Designing a minibinder against a DUF4926 protein

The surface this binder covers is a stretch of beta strands and neighboring loops on a DUF4926 domain-containing protein from Oxalobacteraceae. Acidic side chains lie among exposed aromatic and aliphatic ones.

The target sequence, possibly one domain of the protein: MKTKKFEQYDVVRVLEVRAAIGALDDAFNLRAPAIGDVATIIEVYTSPPGYEFECSDGNGITQWLMAFSPEDVDLELVKQ

The starting binder, 69 residues long: NRLREFRRRLLETIDEVEGESPREIRRALRKFALRELQSQGLSVEDFYRYIRENPGDFVAAAEEFLARQ

Predicted starting complex, target first:
């Protein structure tokens, strides 16, 4: 499988999360990421590689904002 | 006015995170910007559409988006 590279501001659906989610000690993280969540990539990291996501609910309230290494998540592009 | 208050709170946030890593500072400032948009009842989805069409610094884009409301 070639290229699963995503770009800043891509909208993706979370298909799998393999990383352990630690304590939610950030007031901006109301819950852990869940399979099926739709999130926006707000930063693409290169050292080390990774993505920072923001997931909001239907009222625009951020549910979680956190970063994952590419190998710790499976994503599906929803919108470009 | 709300732009003056946005800028004042931005400066306070920058002071609070001074000394953090560049990544942590950027994350804190993005959280600040999102919280400001939420407090004004503005759509985060509309903001992402705006920033996609007007590439630039996240916080600067949030200020510009706020100014256009």
């Amino acid at each position: 499988m070639k290229t699963k590279k995503f770009e800043q501001y891509d909208v993706v659906r979370v298909l799998e999360v393999r990383a352990a989610i630690g304590a939610l000690d950030d007031a901006f993280n109301l819950r852990a990421p869940a399979i099926g969540d739709v999130a926006t990539i707000i930063e693409v990291y290169t050292s080390p590689p990774g993505y920072e996501f923001e997931c909001s609910d239907g009222n625009g309230i951020t549910q979680w904002l956190m970063a994952f290494s590419p190998e710790d998540v499976d994503l599906e592009l929803v919108k470009q | 006015n709300r732009l003056r208050e946005f800028r004042r709170r931005l400066l306070e946030t920058i002071d609070e995170v001074e000394g953090e890593s560049p990544r942590e500072i950027r994350r804190a400032l993005r959280k600040f910007a999102l919280r400001e948009l939420q407090s004004q009842g503005l759509s985060v989805e509309d903001f992402y559409r705006y920033i996609r069409e007007n590439p630039g610094d996240f916080v600067a884009a949030a200020e510009e988006f706020l100014a256009r409301q």

Every structure and binding outcome here comes from computation rather than experiment. Each trial mutates the incumbent, the best design so far.

At the start, binder helix 2 pairs R26, R27, R30 and K31 with the target's acidic E43, E52 and D26, and rests L34 and R35 against target F28. Y48, I51 and R52 on helix 3, with F58 on helix 4, cover the patch around target Y9 and I42.

Against the starting design, the first trial, R23Q+R30V, is predicted to lose heavily on binding. Both sites are on helix 2. Q23 keeps its contact with target Y45 and adds a hydrogen bond to the backbone of target S47. V30 touches target I42 and L65 but gives up the arginine's salt bridges to target E43 and E52. That may be costly, though the two mutations cannot be separated. Neither is kept.

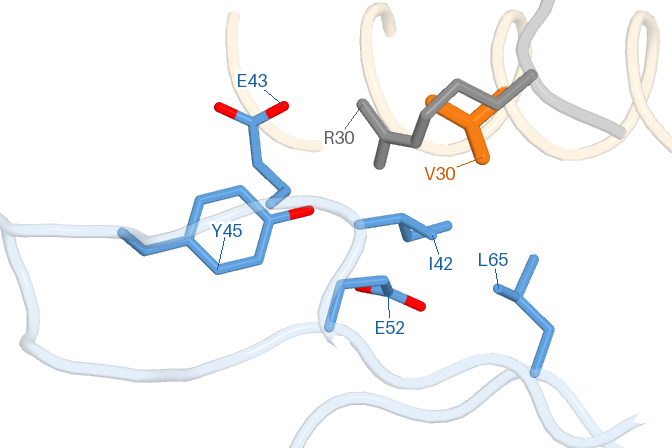
R30V near target I42, E43, E52 and L65, with the old side chain gray, the new one orange and target residues blue. Each close-up shows one of several predicted models, with close polar atoms joined by dashes; the description keeps to bonds found in a majority of the models.

The R30L+I51V variant is predicted to bind more avidly than the starting design, and becomes the incumbent. L30 loses the same salt bridges, yet lies against target I42, E43 and E52, while V51 on helix 3 still meets target Y9. Charge at binder position 30 is apparently dispensable, and leucine may fill the site better than the shorter, beta-branched valine.

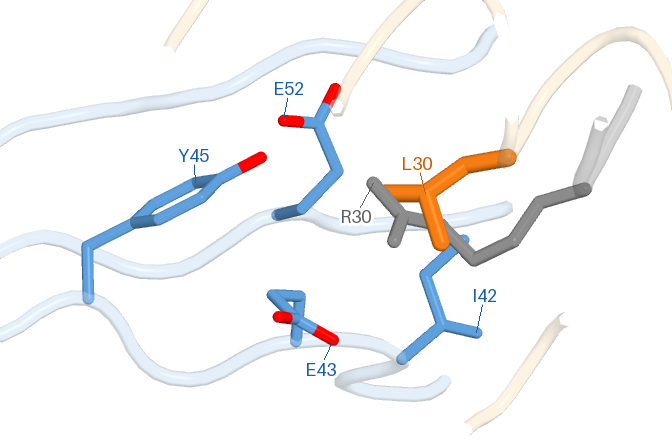
R30L beside target I42, E43, Y45 and E52.

With Y48V+R52E, predicted binding goes down sharply. On helix 3, Y48 covers target T40 and I42 and hydrogen-bonds to target E54, whereas valine reaches only target Y9. E52 in the binder loses the arginine's packing and backbone hydrogen bond with target Y9, and merely grazes target Q80. Helix 3 seems to lose much of its hold, and the incumbent stays.

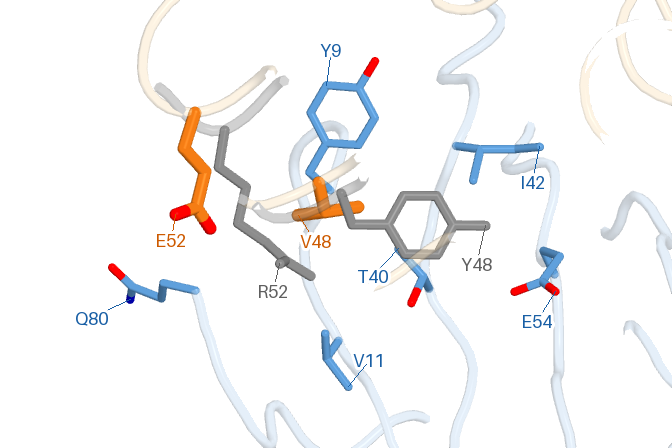
Y48V+R52E with target Y9, T40, I42, E54 and Q80.

In the computational screen, Q38N+E45H is predicted to strengthen binding, and both mutations carry forward. N38 on helix 2 keeps a hydrogen bond to target T62, adds one to that residue's backbone and touches target I61. On helix 3, where E45 has no lasting contact, histidine hydrogen-bonds to target S56 and leans on target G60. Binder V44 also gains a backbone-to-backbone hydrogen bond with that glycine. Together the changes appear to secure this target loop, and shedding a negative charge may suit the acidic surroundings.

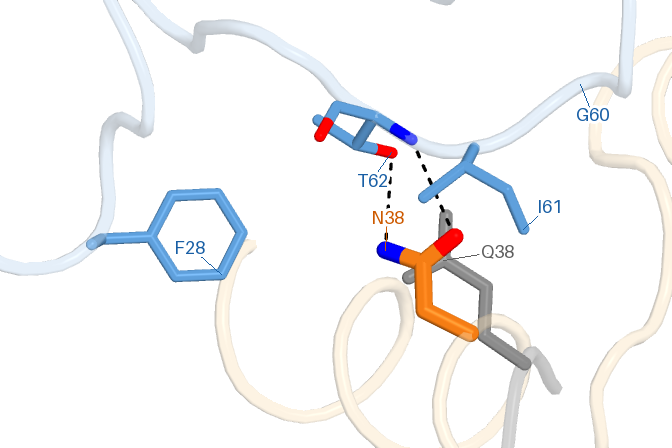
Q38N beside target F28, G60, I61 and T62.

With this incumbent as the baseline, R27Y+Y48R greatly lowers predicted affinity, and the binder adopts a different pose. On helix 2, position 27 trades its salt bridge with target E52 for contacts with target F28, N29, T62 and L65. R48 now pairs with target E52, abandoning the tyrosine's broad footprint. The new contacts apparently do not repay the old ones.

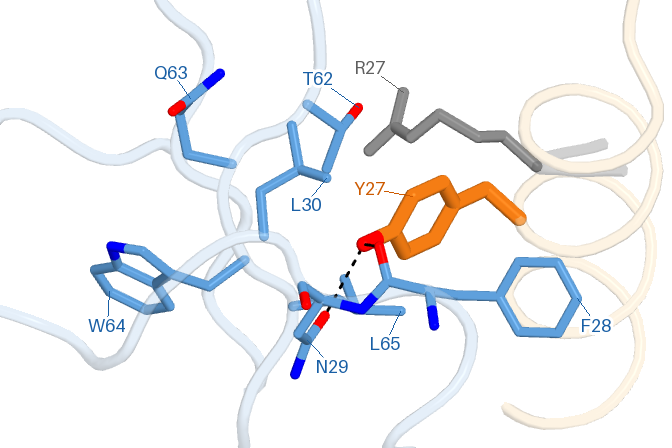
R27Y near target F28, N29, T62 and L65, with the old binder laid onto the new pose.

It would seem that Y48A+F65Y leaves predicted affinity lower. A48 still touches target Y9 but loses target T40, I42 and E54, and binder V44 lets go of target G60. Position 65 on helix 4 makes no steady contact with either side chain, so the missing ring and hydroxyl at 48 are the likelier cause, though not an isolated one.

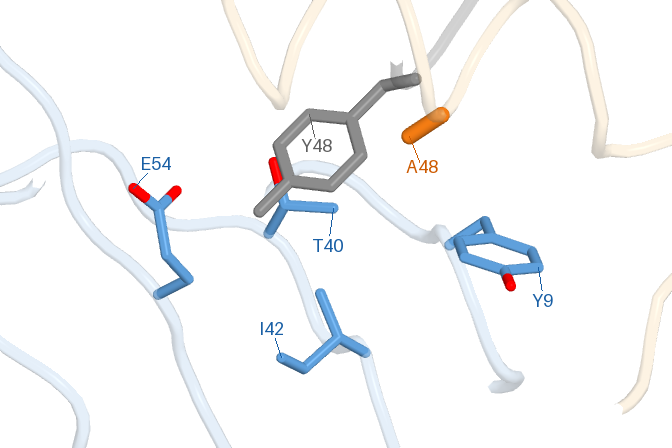
Y48A with target Y9, T40, I42 and E54.

Against the incumbent, R27N+H45V is expected to lose on binding by a wide margin. The mutations remove the arginine that pairs with target E52 and the histidine that hydrogen-bonds to target S56. The variant cannot be placed reliably on the target, so what the new side chains do is unknown.

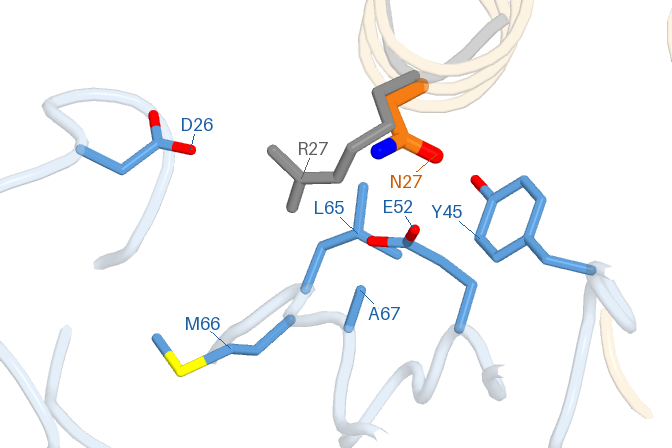
R27N near target E52, L65 and M66, with the variant laid onto the earlier design's pose.

The L34F+V51I variant is predicted to bind less avidly than the incumbent. On helix 2, F34 keeps the leucine's contacts with target F28, E54 and L65 and adds target I42, while the restored I51 still meets target Y9. Binder Y48, however, stops packing against target Y9 and E54. The larger ring may crowd the patch it shares with that tyrosine.

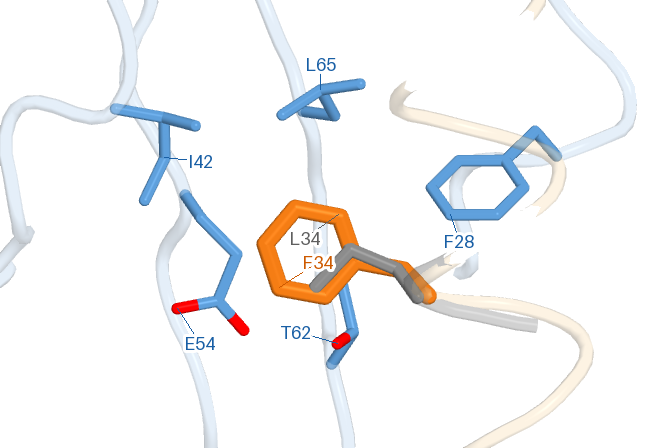
L34F among target F28, I42, E54, T62 and L65.

With R27Q+V44I, predicted binding stays about where it is, so the incumbent remains. Q27 replaces the salt bridge to target E52 with a hydrogen bond and loses the bond to the target L65 backbone. On helix 3, I44 gains contact with target E54 but loses the backbone hydrogen bond to target G60. A long neutral donor may serve at position 27, unless the isoleucine is masking a loss.

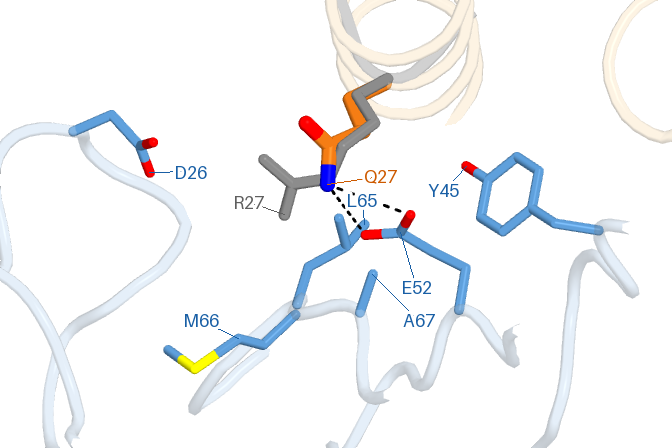
R27Q with target Y45, E52 and L65.

In the screen, R52L+F58M is predicted to weaken binding severely. R52 on helix 3 and F58 on helix 4 both rest against target Y9, and F58 also reaches target I42. Neither replacement holds a steady contact, and the pose shifts. These residues may jointly fix this side of the binder in place.

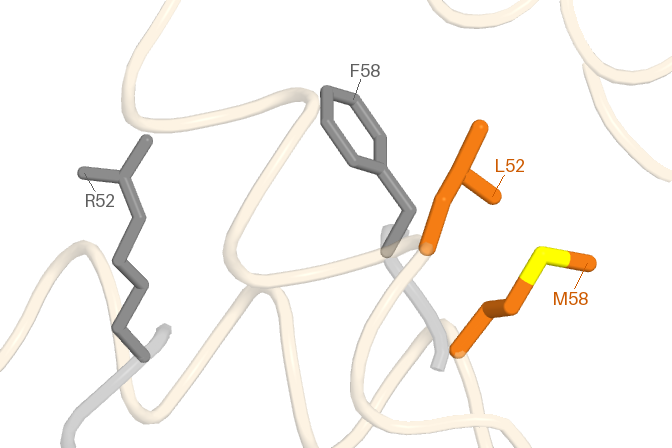
R52L+F58M with the old binder laid onto the new pose and no target residue close enough to draw.

Relative to the incumbent, L30H+K31N lowers modelled affinity a great deal. On helix 2, H30 stays against target I42 and hydrogen-bonds to target E43, but leaves target E52. N31 turns the lysine's salt bridge with target D26 into a hydrogen bond and no longer reaches target L65. The new polar bonds probably fail to compensate for lost packing and charge.

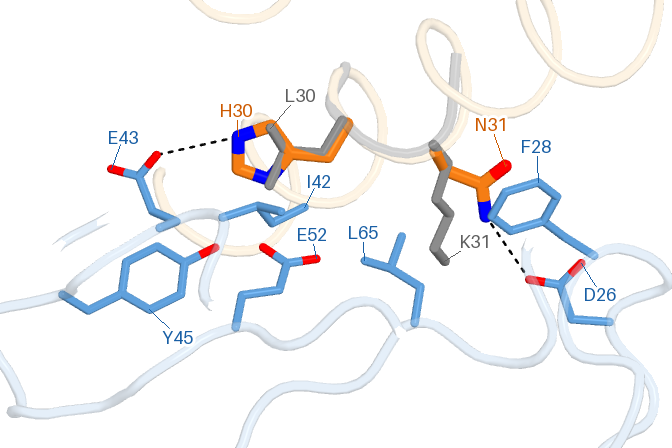
L30H+K31N with target D26, F28, I42, E43, E52 and L65.

It would seem that L30R+Y48A leaves expected affinity far lower. No dependable pose emerges. The leucine and tyrosine being replaced both cover target I42, from helices 2 and 3. Since arginine at 30 is accommodated in the starting design, and alanine at 48 still permits a pose in its earlier trial, the two losses may compound.

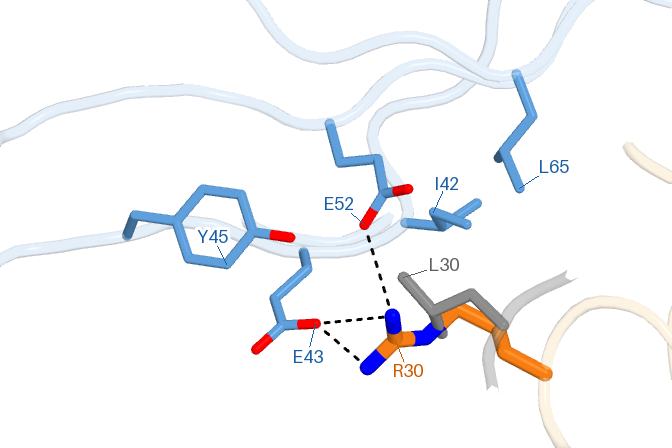
L30R near target I42, E43 and E52.

Against the incumbent, K31Y+R35G is predicted to lose badly on binding. Y31 still touches target F28 and L65, but offers target D26 a hydrogen bond in place of a salt bridge. G35 hardly reaches target F28, and glycine may also destabilize helix 2. Further along, binder N38 and V44 lose their backbone hydrogen bonds to the target loop.

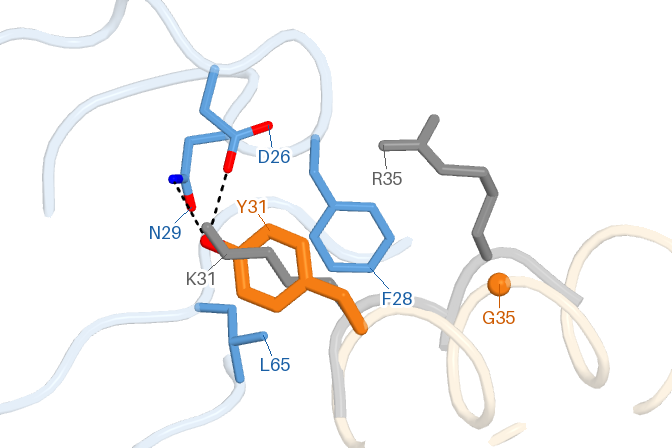
K31Y+R35G beside target D26, F28, N29 and L65.

The D15E+A61E variant is expected to bind more avidly than the incumbent, and replaces it. Position 15 on helix 1 and position 61 on helix 4 make no steady target contact before or after, so the contacts do not explain the gain.

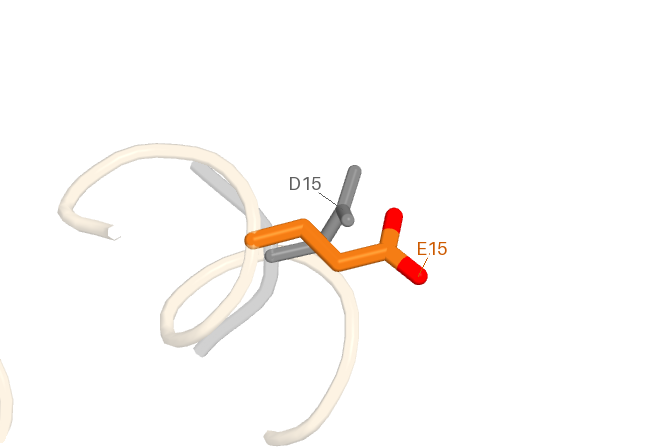
D15E, with no target residue close enough to draw.

With K31M+S43N, computed binding essentially stays put, and neither mutation is kept. M31 loses the salt bridge yet still lies along target D26, F28 and L65. N43, in the loop before helix 3, settles against target N59 and G60, which serine only brushes, while binder H45 loses contact with that glycine. Reach and packing may matter more than charge at 31, although N43 could be compensating.

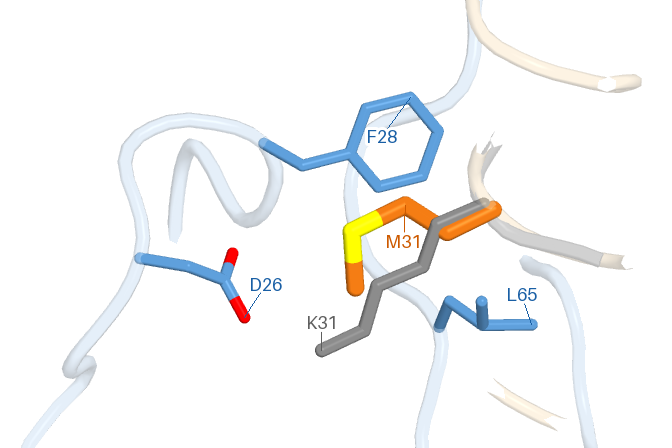
K31M with target D26, F28 and L65.

In the screen, K31Q+R52Q is predicted to weaken binding. Q31 keeps target F28 but loses target D26 and L65. Q52 removes a positive charge near target K79, but also gives up the arginine's grip on target Y9. Any relief of repulsion seems outweighed by the lost contacts.

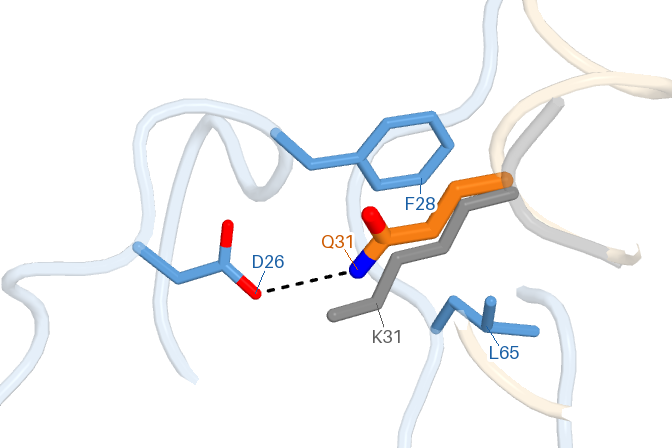
K31Q with target D26, F28 and L65.

Taking the incumbent as the baseline, R26G+L34V steeply lowers predicted affinity. G26 erases a salt bridge to target E43 and may loosen helix 2. V34 retains target F28 and L65 but exchanges target E54 for T62. Binder R27 and V44 also lose hydrogen bonds to the target backbone, suggesting a disturbance across the interface.

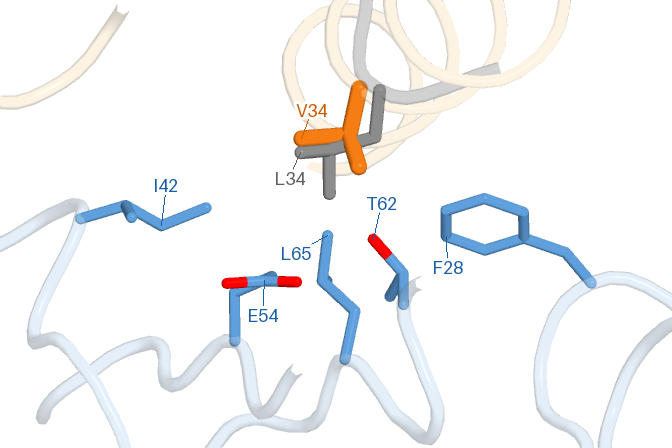
L34V among target F28, I42, E54, T62 and L65.

It would seem that R27A+S43D leaves modelled affinity much lower. The variant has no trustworthy placement on the target. Alanine cannot replace the arginine's bonds to target E52 and the target L65 backbone, and aspartate in the binder loop brings negative charge toward an acidic surface. Either could contribute.

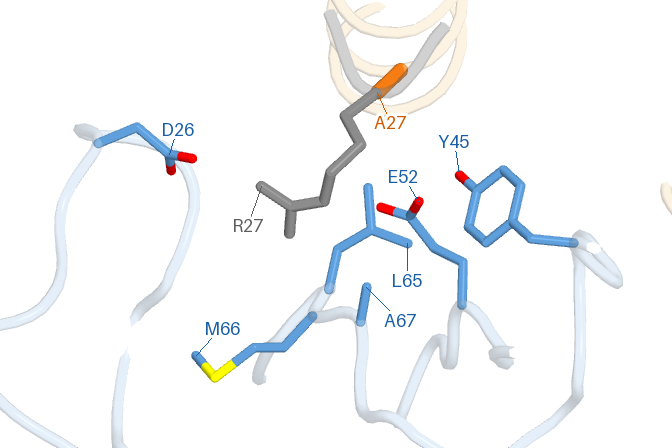
R27A near target Y45, E52 and L65.

The best design overall is D15E+R30L+Q38N+E45H+I51V+A61E. It is predicted to bind far better than the start, with a confidently modelled interface.

Its sequence: NRLREFRRRLLETIEEVEGESPREIRRALLKFALRELNSQGLSVHDFYRYVRENPGDFVAEAEEFLARQ

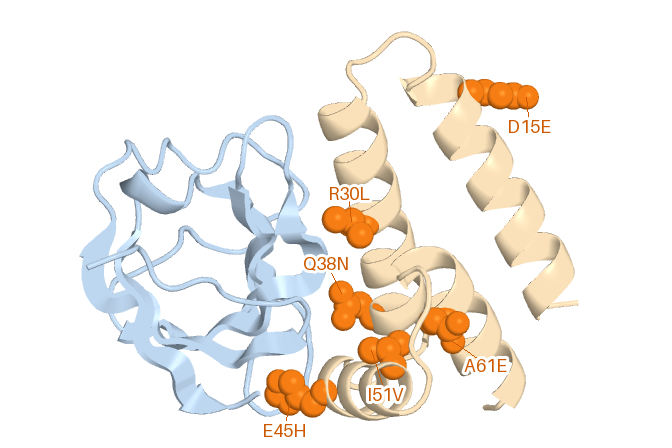
The final complex, with the target pale blue, the binder pale orange and side chains that differ from the start as orange spheres.

The predictions favor a binder that covers the target's hydrophobic side chains while reaching its acids with long polar ones. On helix 2, that means leucines at 30 and 34 over target I42, F28 and L65, flanked by R26 and R27 pairing with target E43 and E52, and R35 against target F28. Position 31 suits a long, flexible side chain such as lysine. Methionine there and glutamine at 27 each hold level alongside a second mutation.

Around target Y9 and I42, the favored binder set is Y48, with its hydrogen bond to target E54, together with V51, R52 and F58. Binder N38, H45 and the V44 backbone supply hydrogen bonds to the target stretch from S56 to T62. Because mutations come in pairs, single-position preferences remain inferences. With that caveat, the predictions argue against glycine in helix 2, short side chains at 27, larger or smaller substitutes for L34, and any removal of the binder's Y48, R52 or F58.